# Side-chain preferences of a nanobody against Ribonuclease P protein component 4

The target is Ribonuclease P protein component 4 from Methanolacinia.

Target sequence: MAPRRNKNTERKIAEERIERLFEAAHTVYEKDPSLSGRYVILAIKIAMKYRVKIPDRYRHSYCRKCFSFFSPGNNTRTRINSGKVTLTCTNCGYIRRYPIKERR

Starting nanobody, numbered sequentially along the chain: QVQLVESGGGLVQAGGSLRLSCAASGSVSSDDIMGWYRQAPGKQRELVAAIFPGSITYYADSVKGRFTISRDNAKNTVYLQMNSLKPGDTAVYYCNLNSFGINDDYDYWGQGTQVTVSS

This is the structural model for those sequences.
Amino acid sequence: MAPRRNKNTERKIAEERIERLFEAAHTVYEKDPSLSGRYVILAIKIAMKYRVKIPDRYRHSYCRKCFSFFSPGNNTRTRINSGKVTLTCTNCGYIRRYPIKERR
Amino acid sequence: QVQLVESGGGLVQAGGSLRLSCAASGSVSSDDIMGWYRQAPGKQRELVAAIFPGSITYYADSVKGRFTISRDNAKNTVYLQMNSLKPGDTAVYYCNLNSFGINDDYDYWGQGTQVTVSS
């Protein structure tokens, strides 16, 4: 057993898999949007299984209702009013609002 | 603040069924992911089932086809129907509510409910 298999090692592997899955979701979106969404769902399942966080940069990269990967200009509509972002998923109609300055 | 209260655990014979309930109270969002984890003595807590917004579900391989997770958003309650129970399902089952990347990360756990499956 050359590699040490403990919680920290499993969590680091899970983090790498999550990163690769979001990269893959971005890459395949134009060819296969359904597969792209499935990669997003798999990334979240891995995060739940190993109790690791989704990196902040992906927090707004998918629809929280239908889990479509967001490709700007293709399946999202974004409006900014009074320091708040309104993000609409054009695939399912879900609307999400969040403050521009609140990240954590 | 969120509180999670599990119920429905107990002693059952192998092959039997139980239905777990977890009622969430407080500042709960329908965008939160809810799920069930379990922990047997001397083992790590493991994810059993989860339900996402939009009724997307996850099941551990060991429970697929036997367990069904469902959610009533109006009651902020998640259920785990456990059929064809095996002695290996014996554990404390914990309800979990997690934000997973909305505005603030938060992670709430119930106190757990014991499920014991006798052979």

Every structure and binding effect described here is a computed prediction, and none has been measured.

## CDR2, CDR3 and the helical face

The first design combines Thr57→Ile and Asp107→Leu. Binder Thr57, in CDR2, only grazes target Lys45, while Asp107, in CDR3, forms a salt bridge with target Arg51. The substitutions are predicted to reduce affinity. The model cannot place this variant reliably, so its contacts are unknown. Leucine cannot pair with arginine's charge, which may contribute, but neither edit is tested alone.

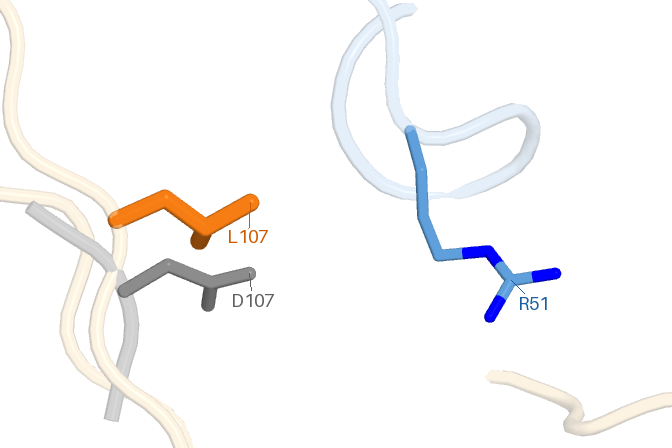
Asp107→Leu near target Arg51, with the old side chain gray, the new one orange and target residues blue. The close-ups each come from a single predicted structure, whose polar contacts are dashed; only those that persist from model to model count as bonds in the text.

Ser55→Gly and Phe100→Leu come next. Binder Ser55 has no lasting contact, and Phe100, in CDR3, rests on target Ala47 and Met48. For predicted binding, the pair is highly detrimental, and no dependable pose emerges. Glycine could loosen CDR2 and leucine offers less surface than phenylalanine, but there are no contacts to confirm either explanation.

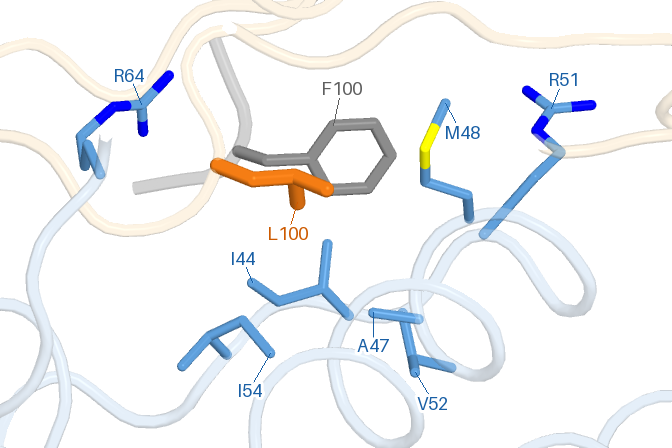
Phe100→Leu among target residues including Ala47 and Met48.

Phe52→Val is paired with Asp105→Trp. Binder Phe52, in CDR2, lies against a hydrophobic patch of target Ile44, Met48 and Phe67, while Asp105, in CDR3, touches target Lys53. These edits likely make a much looser binder in the prediction, with no clear docking position. Valine may be too short to span the patch, and tryptophan replaces a negative charge beside a lysine with bulk.

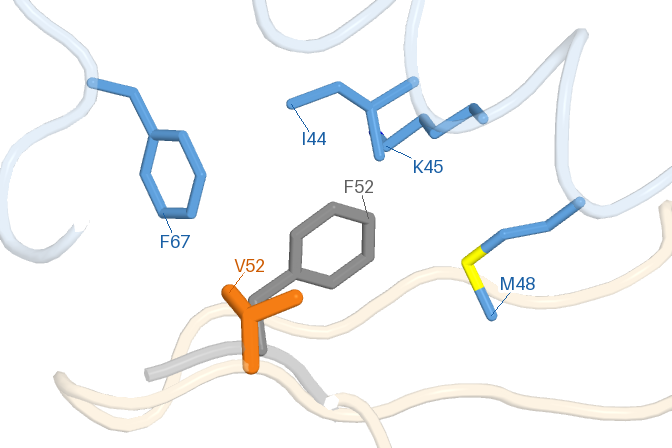
Phe52→Val, overlaid on the earlier pose, with target Ile44, Met48 and Phe67.

The following design carries Pro53→Arg and Thr57→Trp. Binder Pro53 sits on target Phe67, and Thr57 brushes target Lys45. The edits are inconsequential for computed binding. The pose shifts, with Trp57 covering target Ile41, Ile44, Lys45 and Phe67, and Arg53 lying against the like charge of target Lys65. Binder Phe52, Ile56 and Tyr58 lose their respective contacts with target Ile44, Ile41 and Lys45, so the tryptophan seems to take over surface its neighbors already used. The starting design remains the best so far.

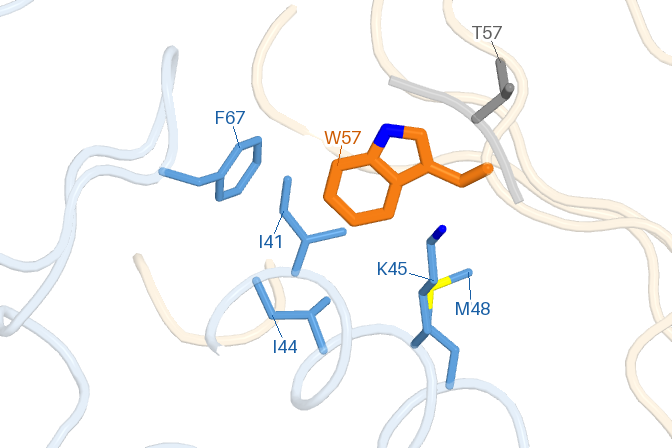
Thr57→Trp with target Ile41, Ile44, Lys45 and Phe67.

Phe52→Met and Asp107→Glu alter the binder residues facing the hydrophobic patch and target Arg51, respectively. Judged against the starting design, this variant's predicted hold is firmer, and both edits are carried forward. Met52 touches the same target residues, Glu107 keeps the salt bridge, and binder Ile102 gains contact with target Arg96. Flexible methionine may fit the patch more easily, and glutamate offers the same charge with longer reach, though their contributions cannot be separated.

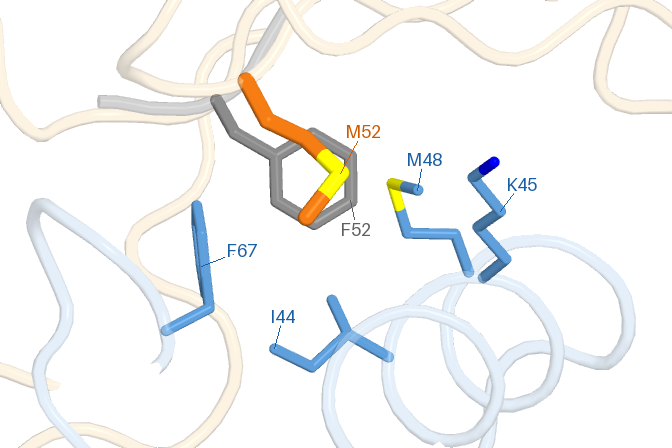
Phe52→Met with target Ile44, Met48 and Phe67.

## The basic residues around the hydrophobic patch

In the best design so far, binder Pro53 touches target Lys65 and Phe67, and Asp105 forms salt bridges with target Lys53 and Arg59. With Pro53→Leu and Asp105→Thr, the binder is expected to bind far less avidly. Its position on the target becomes uncertain. Threonine gives up the charge pairing, and leucine lacks the ring that may hold CDR2 in shape.

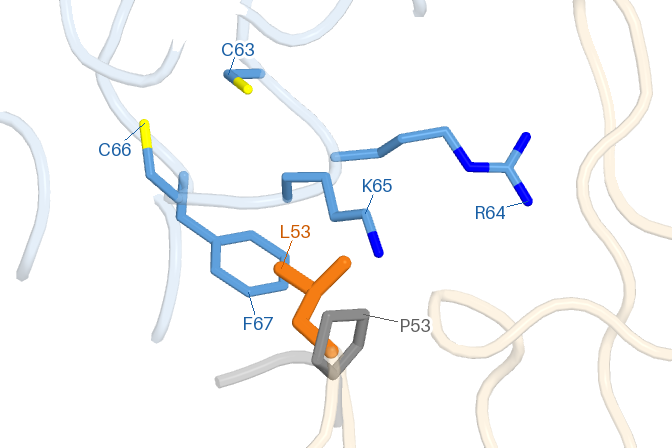
Pro53→Leu, overlaid on the earlier pose, with target Lys65 and Phe67.

Phe100→Leu returns, now with Glu107→Pro. Binder Phe100 rests on target Met48, and Glu107 pairs with target Arg51. The substitutions are neutral with respect to predicted affinity and are not kept. Leu100 reaches target Ile44, Met48 and Ile54, while Pro107 makes no stable contact and binder Tyr37 loses its hydrogen bond to Arg51. Wider hydrophobic contact may offset the polar losses. In this setting, at least, leucine at 100 is tolerated and the salt bridge at 107 is dispensable.

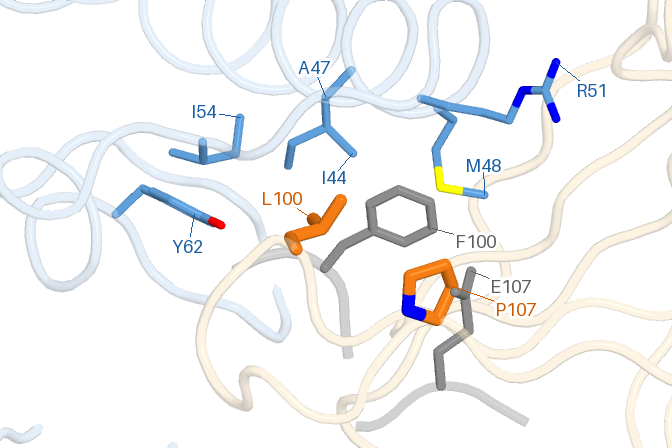
Phe100→Leu and Glu107→Pro with target Ile44, Met48, Arg51 and Ile54.

Pro53→Phe replaces the binder residue on target Lys65 and Phe67, and Tyr106→Leu changes a CDR3 residue with no regular partner. For modelled binding, the combination is severely detrimental and leaves no trustworthy pose. Size alone is a poor explanation at 53, since arginine was accommodated alongside Trp57. A hydrophobic replacement may suit this spot badly, or Tyr106 may support its own loop.

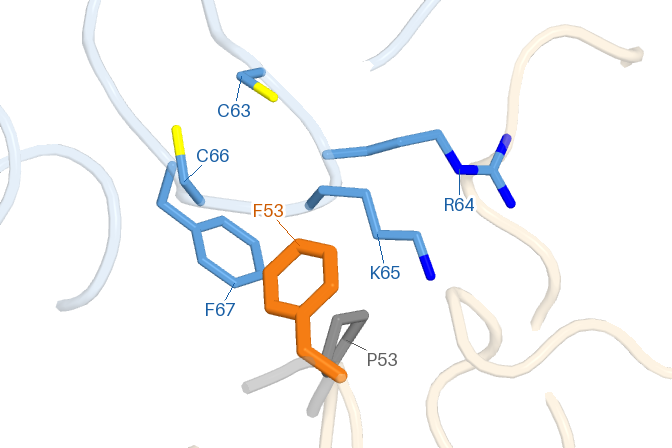
Pro53→Phe, overlaid on the earlier pose, with target Lys65 and Phe67.

Tyr58→Ile accompanies Asp105→Pro. Binder Tyr58, in CDR2, lies along target Lys45, and Asp105 pairs with target Lys53 and Arg59. The edits likely make a looser binder than the best design so far, according to the model. Ile58 still touches Lys45, but Pro105 merely leans on Arg59, and binder Ile102 leaves target Arg96. The missing salt bridges are a plausible cause.

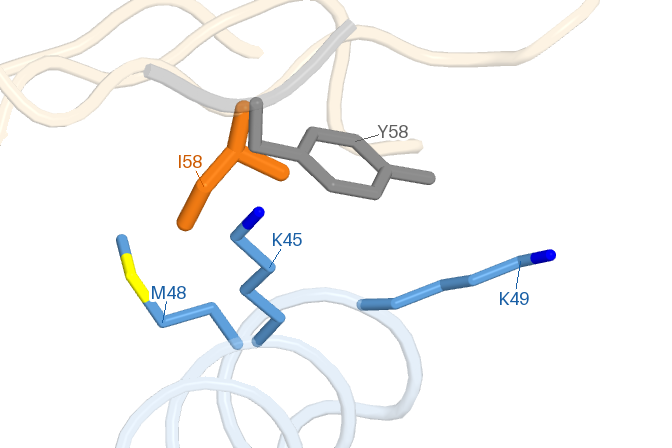
Tyr58→Ile with target Lys45, Met48 and Lys49.

## CDR1 and CDR2 along the target helix

Ile33→Leu and Met52→Gln change two binder residues that meet target Met48: Ile33 in CDR1, and Met52, which also touches target Ile44 and Phe67. The pair is very harmful to predicted binding, and the model finds no convincing arrangement. Glutamine is about as long as methionine, so its polar amide on a hydrophobic patch is a likely problem, although Leu33 may share the responsibility.

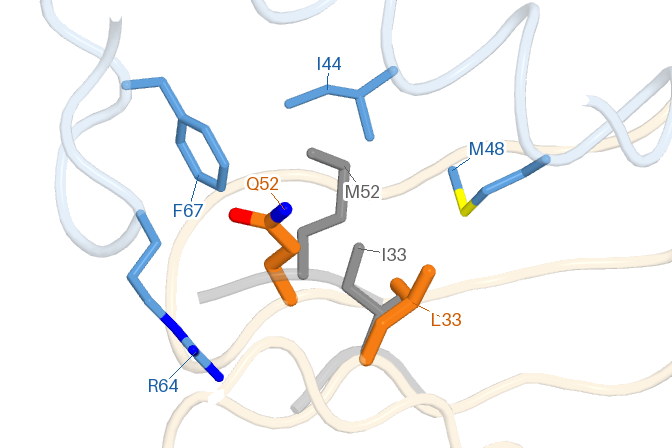
Met52→Gln and Ile33→Leu, overlaid on the earlier pose, with target Ile44, Met48 and Phe67.

Met52→Phe restores the original residue on the patch, while Ile56→Phe enlarges the binder residue touching target Ile41 and Phe67. Against the best design so far, the computed hold is looser. Both rings keep the earlier contacts, and Phe56 adds target Lys45. However, binder Ile33 and Ala50 lose target Met48, and Tyr37 loses its hydrogen bond to that residue's backbone. The two rings may prop the binder away from the helix.

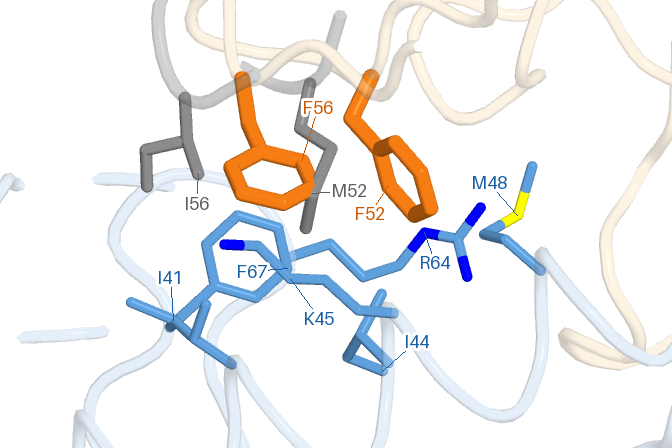
Met52→Phe and Ile56→Phe with target Ile41, Ile44, Lys45, Met48 and Phe67.

Binder Tyr58 lies on target Lys45, and the backbone of Gly101, in CDR3, hydrogen-bonds to target Arg59. With Tyr58→Phe and Gly101→Ser, the binder may well bind less avidly, the model suggests. Phe58 stays on Lys45, but Ser101 loses the hydrogen bond and only skims target Ile54, and binder Phe100 leaves target Met48. A rearranged CDR3 could explain this, as could the loss of a polar group near the lysine.

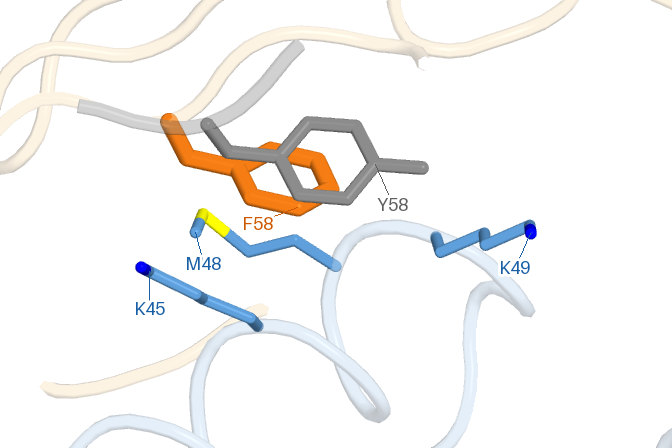
Tyr58→Phe with target Lys45, Met48 and Lys49.

Ile56→Thr is combined with Asp105→Lys. Binder Ile56 covers target Ile41 and Phe67, and Asp105 bridges to target Lys53 and Arg59. The substitutions sharply reduce predicted affinity. In a shifted pose, Thr56 retains only Phe67 and Lys105 scarcely reaches Lys53. Binder Asp31 loses target Tyr94, Pro53 loses target Lys65, and Tyr37 loses its hydrogen bond to target Arg51. Charge repulsion and reduced hydrophobic cover probably both contribute.

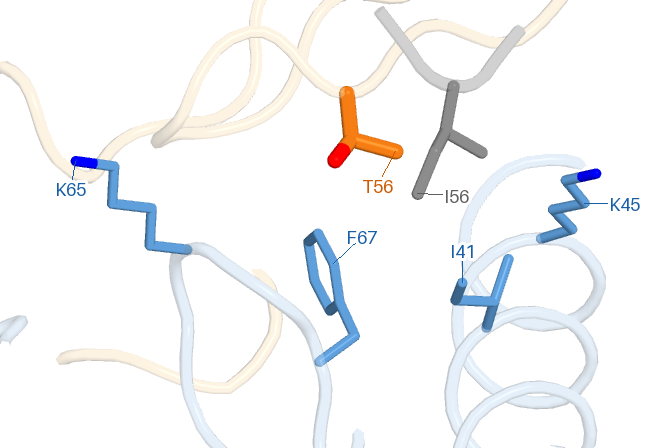
Ile56→Thr with target Ile41 and Phe67.

Gly54→Arg and Tyr58→Gln both fall in CDR2, where binder Gly54 hardly touches target Lys65 and Tyr58 rests on target Lys45. For predicted binding, the pair is beneficial, and this becomes the best design so far. Arg54 lies against target Cys66, while Gln58 keeps the Lys45 contact and adds a hydrogen bond to its backbone. Either new interaction could account for the gain.

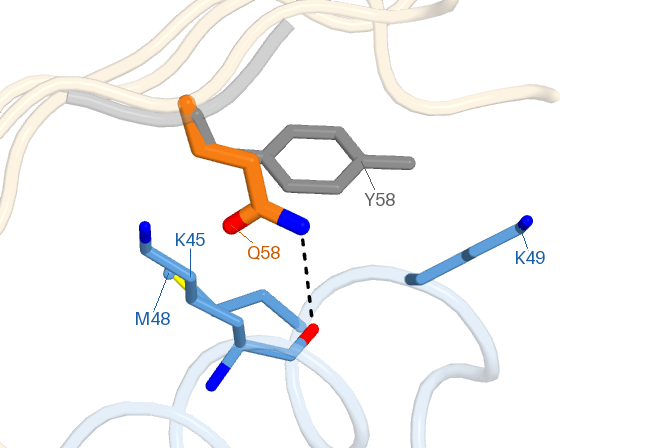
Tyr58→Gln with target Lys45, Met48 and Lys49.

## The binding loops and the target's strands

Ser29→Tyr changes a CDR1 residue with no persistent contact, and Gly101→Gln changes one that now just skirts target Arg59 and Arg64. The edits likely leave the modelled binder neither tighter nor looser, and they are set aside. Tyr29 grazes target Arg96, and Gln101 rests on Arg59. Binder Asp31 gains contact with Arg64 and trades its salt bridge with target Lys65 for one with Arg96, which looks like an even exchange.

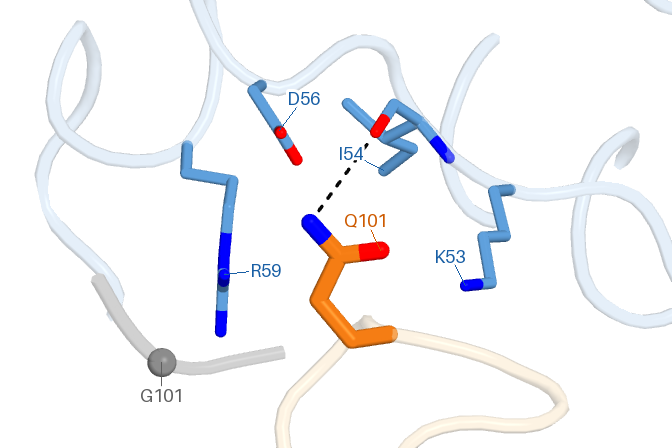
Gly101→Gln near target Lys53 and Arg59, with the old binder overlaid on the new pose.

Ser29→Thr edits the same unengaged position, and Asp105→Glu lengthens the binder residue now paired with target Arg59. They are inconsequential for expected binding and are not retained. Thr29 finds no partner, and Glu105 only lightly touches target Lys53 and Arg59. Since every non-acidic replacement at 105 accompanied a decline, negative charge there may matter more than a particular salt bridge.

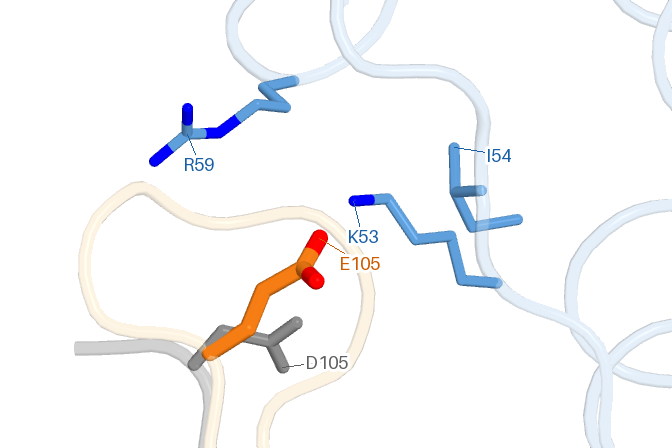
Asp105→Glu with target Lys53, Ile54 and Arg59.

Ser99→Arg and Ile102→Leu both lie in CDR3. The backbone of binder Ser99 hydrogen-bonds to target Arg64, and Ile102 touches target Arg59, His60 and Arg96. The variant's predicted hold is neither firmer nor looser, so the best design so far stands. Arg99 sits near the like-charged Arg64, Leu102 keeps only Arg96, and binder Asp31 loses its salt bridge with target Lys65. The contacts do not explain why these changes cost so little.

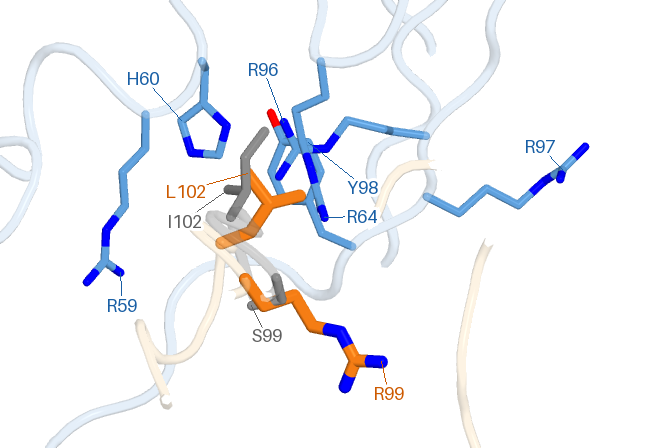
Ile102→Leu and Ser99→Arg with target Arg59, His60, Arg64 and Arg96.

Binder Ile56 still covers target Ile41 and Phe67, and Tyr106 remains without a partner. With Ile56→Met and Tyr106→Arg, the binder is predicted to bind less avidly. Met56 touches the same residues and Arg106 makes no lasting contact, so the contacts offer no explanation. Isoleucine's branched shape may fit better, or added positive charge may be unwelcome near this basic surface.

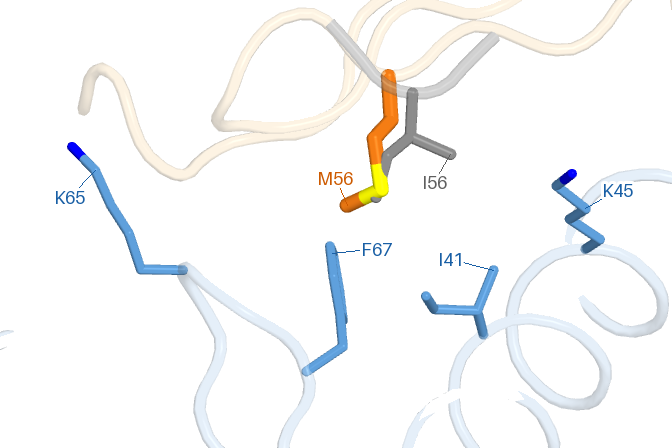
Ile56→Met with target Ile41 and Phe67.

Gln58→Asp and Ile102→Glu introduce two acids. Binder Gln58 touches target Lys45 and hydrogen-bonds to its backbone, while Ile102 lies against target Arg59, His60 and Arg96. The substitutions enhance predicted affinity, and both are kept. Asp58 remains on Lys45 without that hydrogen bond, and Glu102 forms a salt bridge with Lys84 on a target strand. The new pairing and better overall charge complementarity are plausible reasons, though neither edit is isolated.

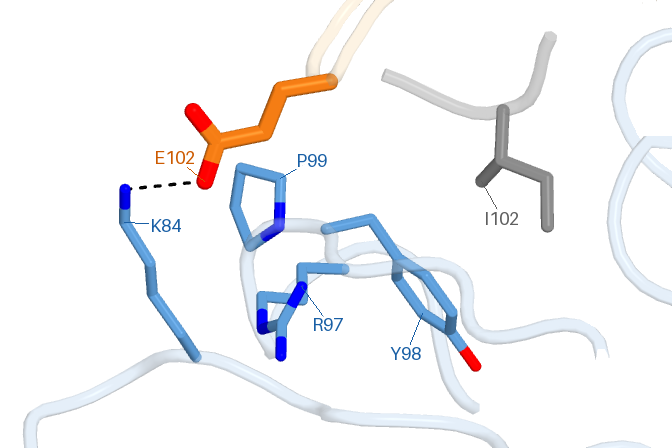
Ile102→Glu with target Lys84, Arg97, Tyr98 and Pro99, the old binder overlaid on the new pose.

## The interface as a whole

The best design overall carries Phe52→Met, Gly54→Arg, Tyr58→Asp, Ile102→Glu and Asp107→Glu. It is predicted to bind far better than the starting nanobody, with a confidently modelled interface.

Final sequence: QVQLVESGGGLVQAGGSLRLSCAASGSVSSDDIMGWYRQAPGKQRELVAAIMPRSITDYADSVKGRFTISRDNAKNTVYLQMNSLKPGDTAVYYCNLNSFGENDDYEYWGQGTQVTVSS

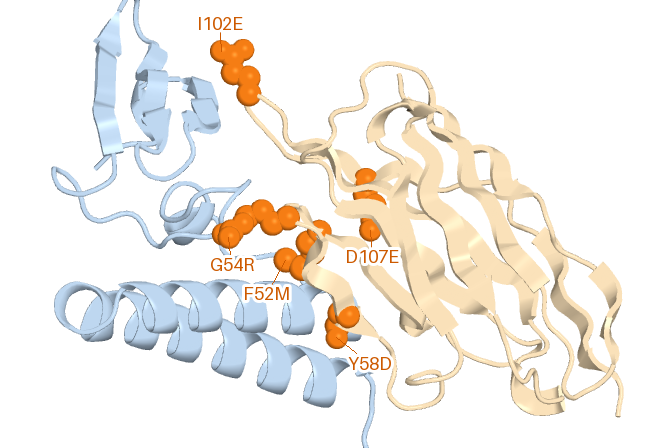
The final complex, with the target pale blue, the binder pale orange and side chains that differ from the start shown as orange spheres.

The predictions favor a hydrophobic center flanked by acids, although paired edits make each preference an inference. At the center, binder Met52 covers target Ile44, Met48 and Phe67, Ile56 covers target Ile41 and Phe67, and Pro53 meets target Lys65 and Phe67. These positions appear to suit a long, flexible nonpolar side chain at 52, isoleucine at 56 and proline at 53. Nearby, binder Arg54 reaches target Cys66, and position 58 fares best with a compact polar or acidic residue beside target Lys45. Binder Tyr37, Leu47 and Ala50 surround target Met48, and Trp109 rests on target Arg51, though none of these four was varied.

In CDR3, the predictions favor negative charge. Binder Asp105 finally pairs with target Arg59, Arg64 and Arg96, and Glu102 with target Lys84. Glu107 pairs with target Arg51 but seems more replaceable. The predictions argue against removing or reversing the charge at 105, placing a short or polar residue at 52, putting leucine or phenylalanine at 53, and crowding 52 and 56 with two aromatic rings.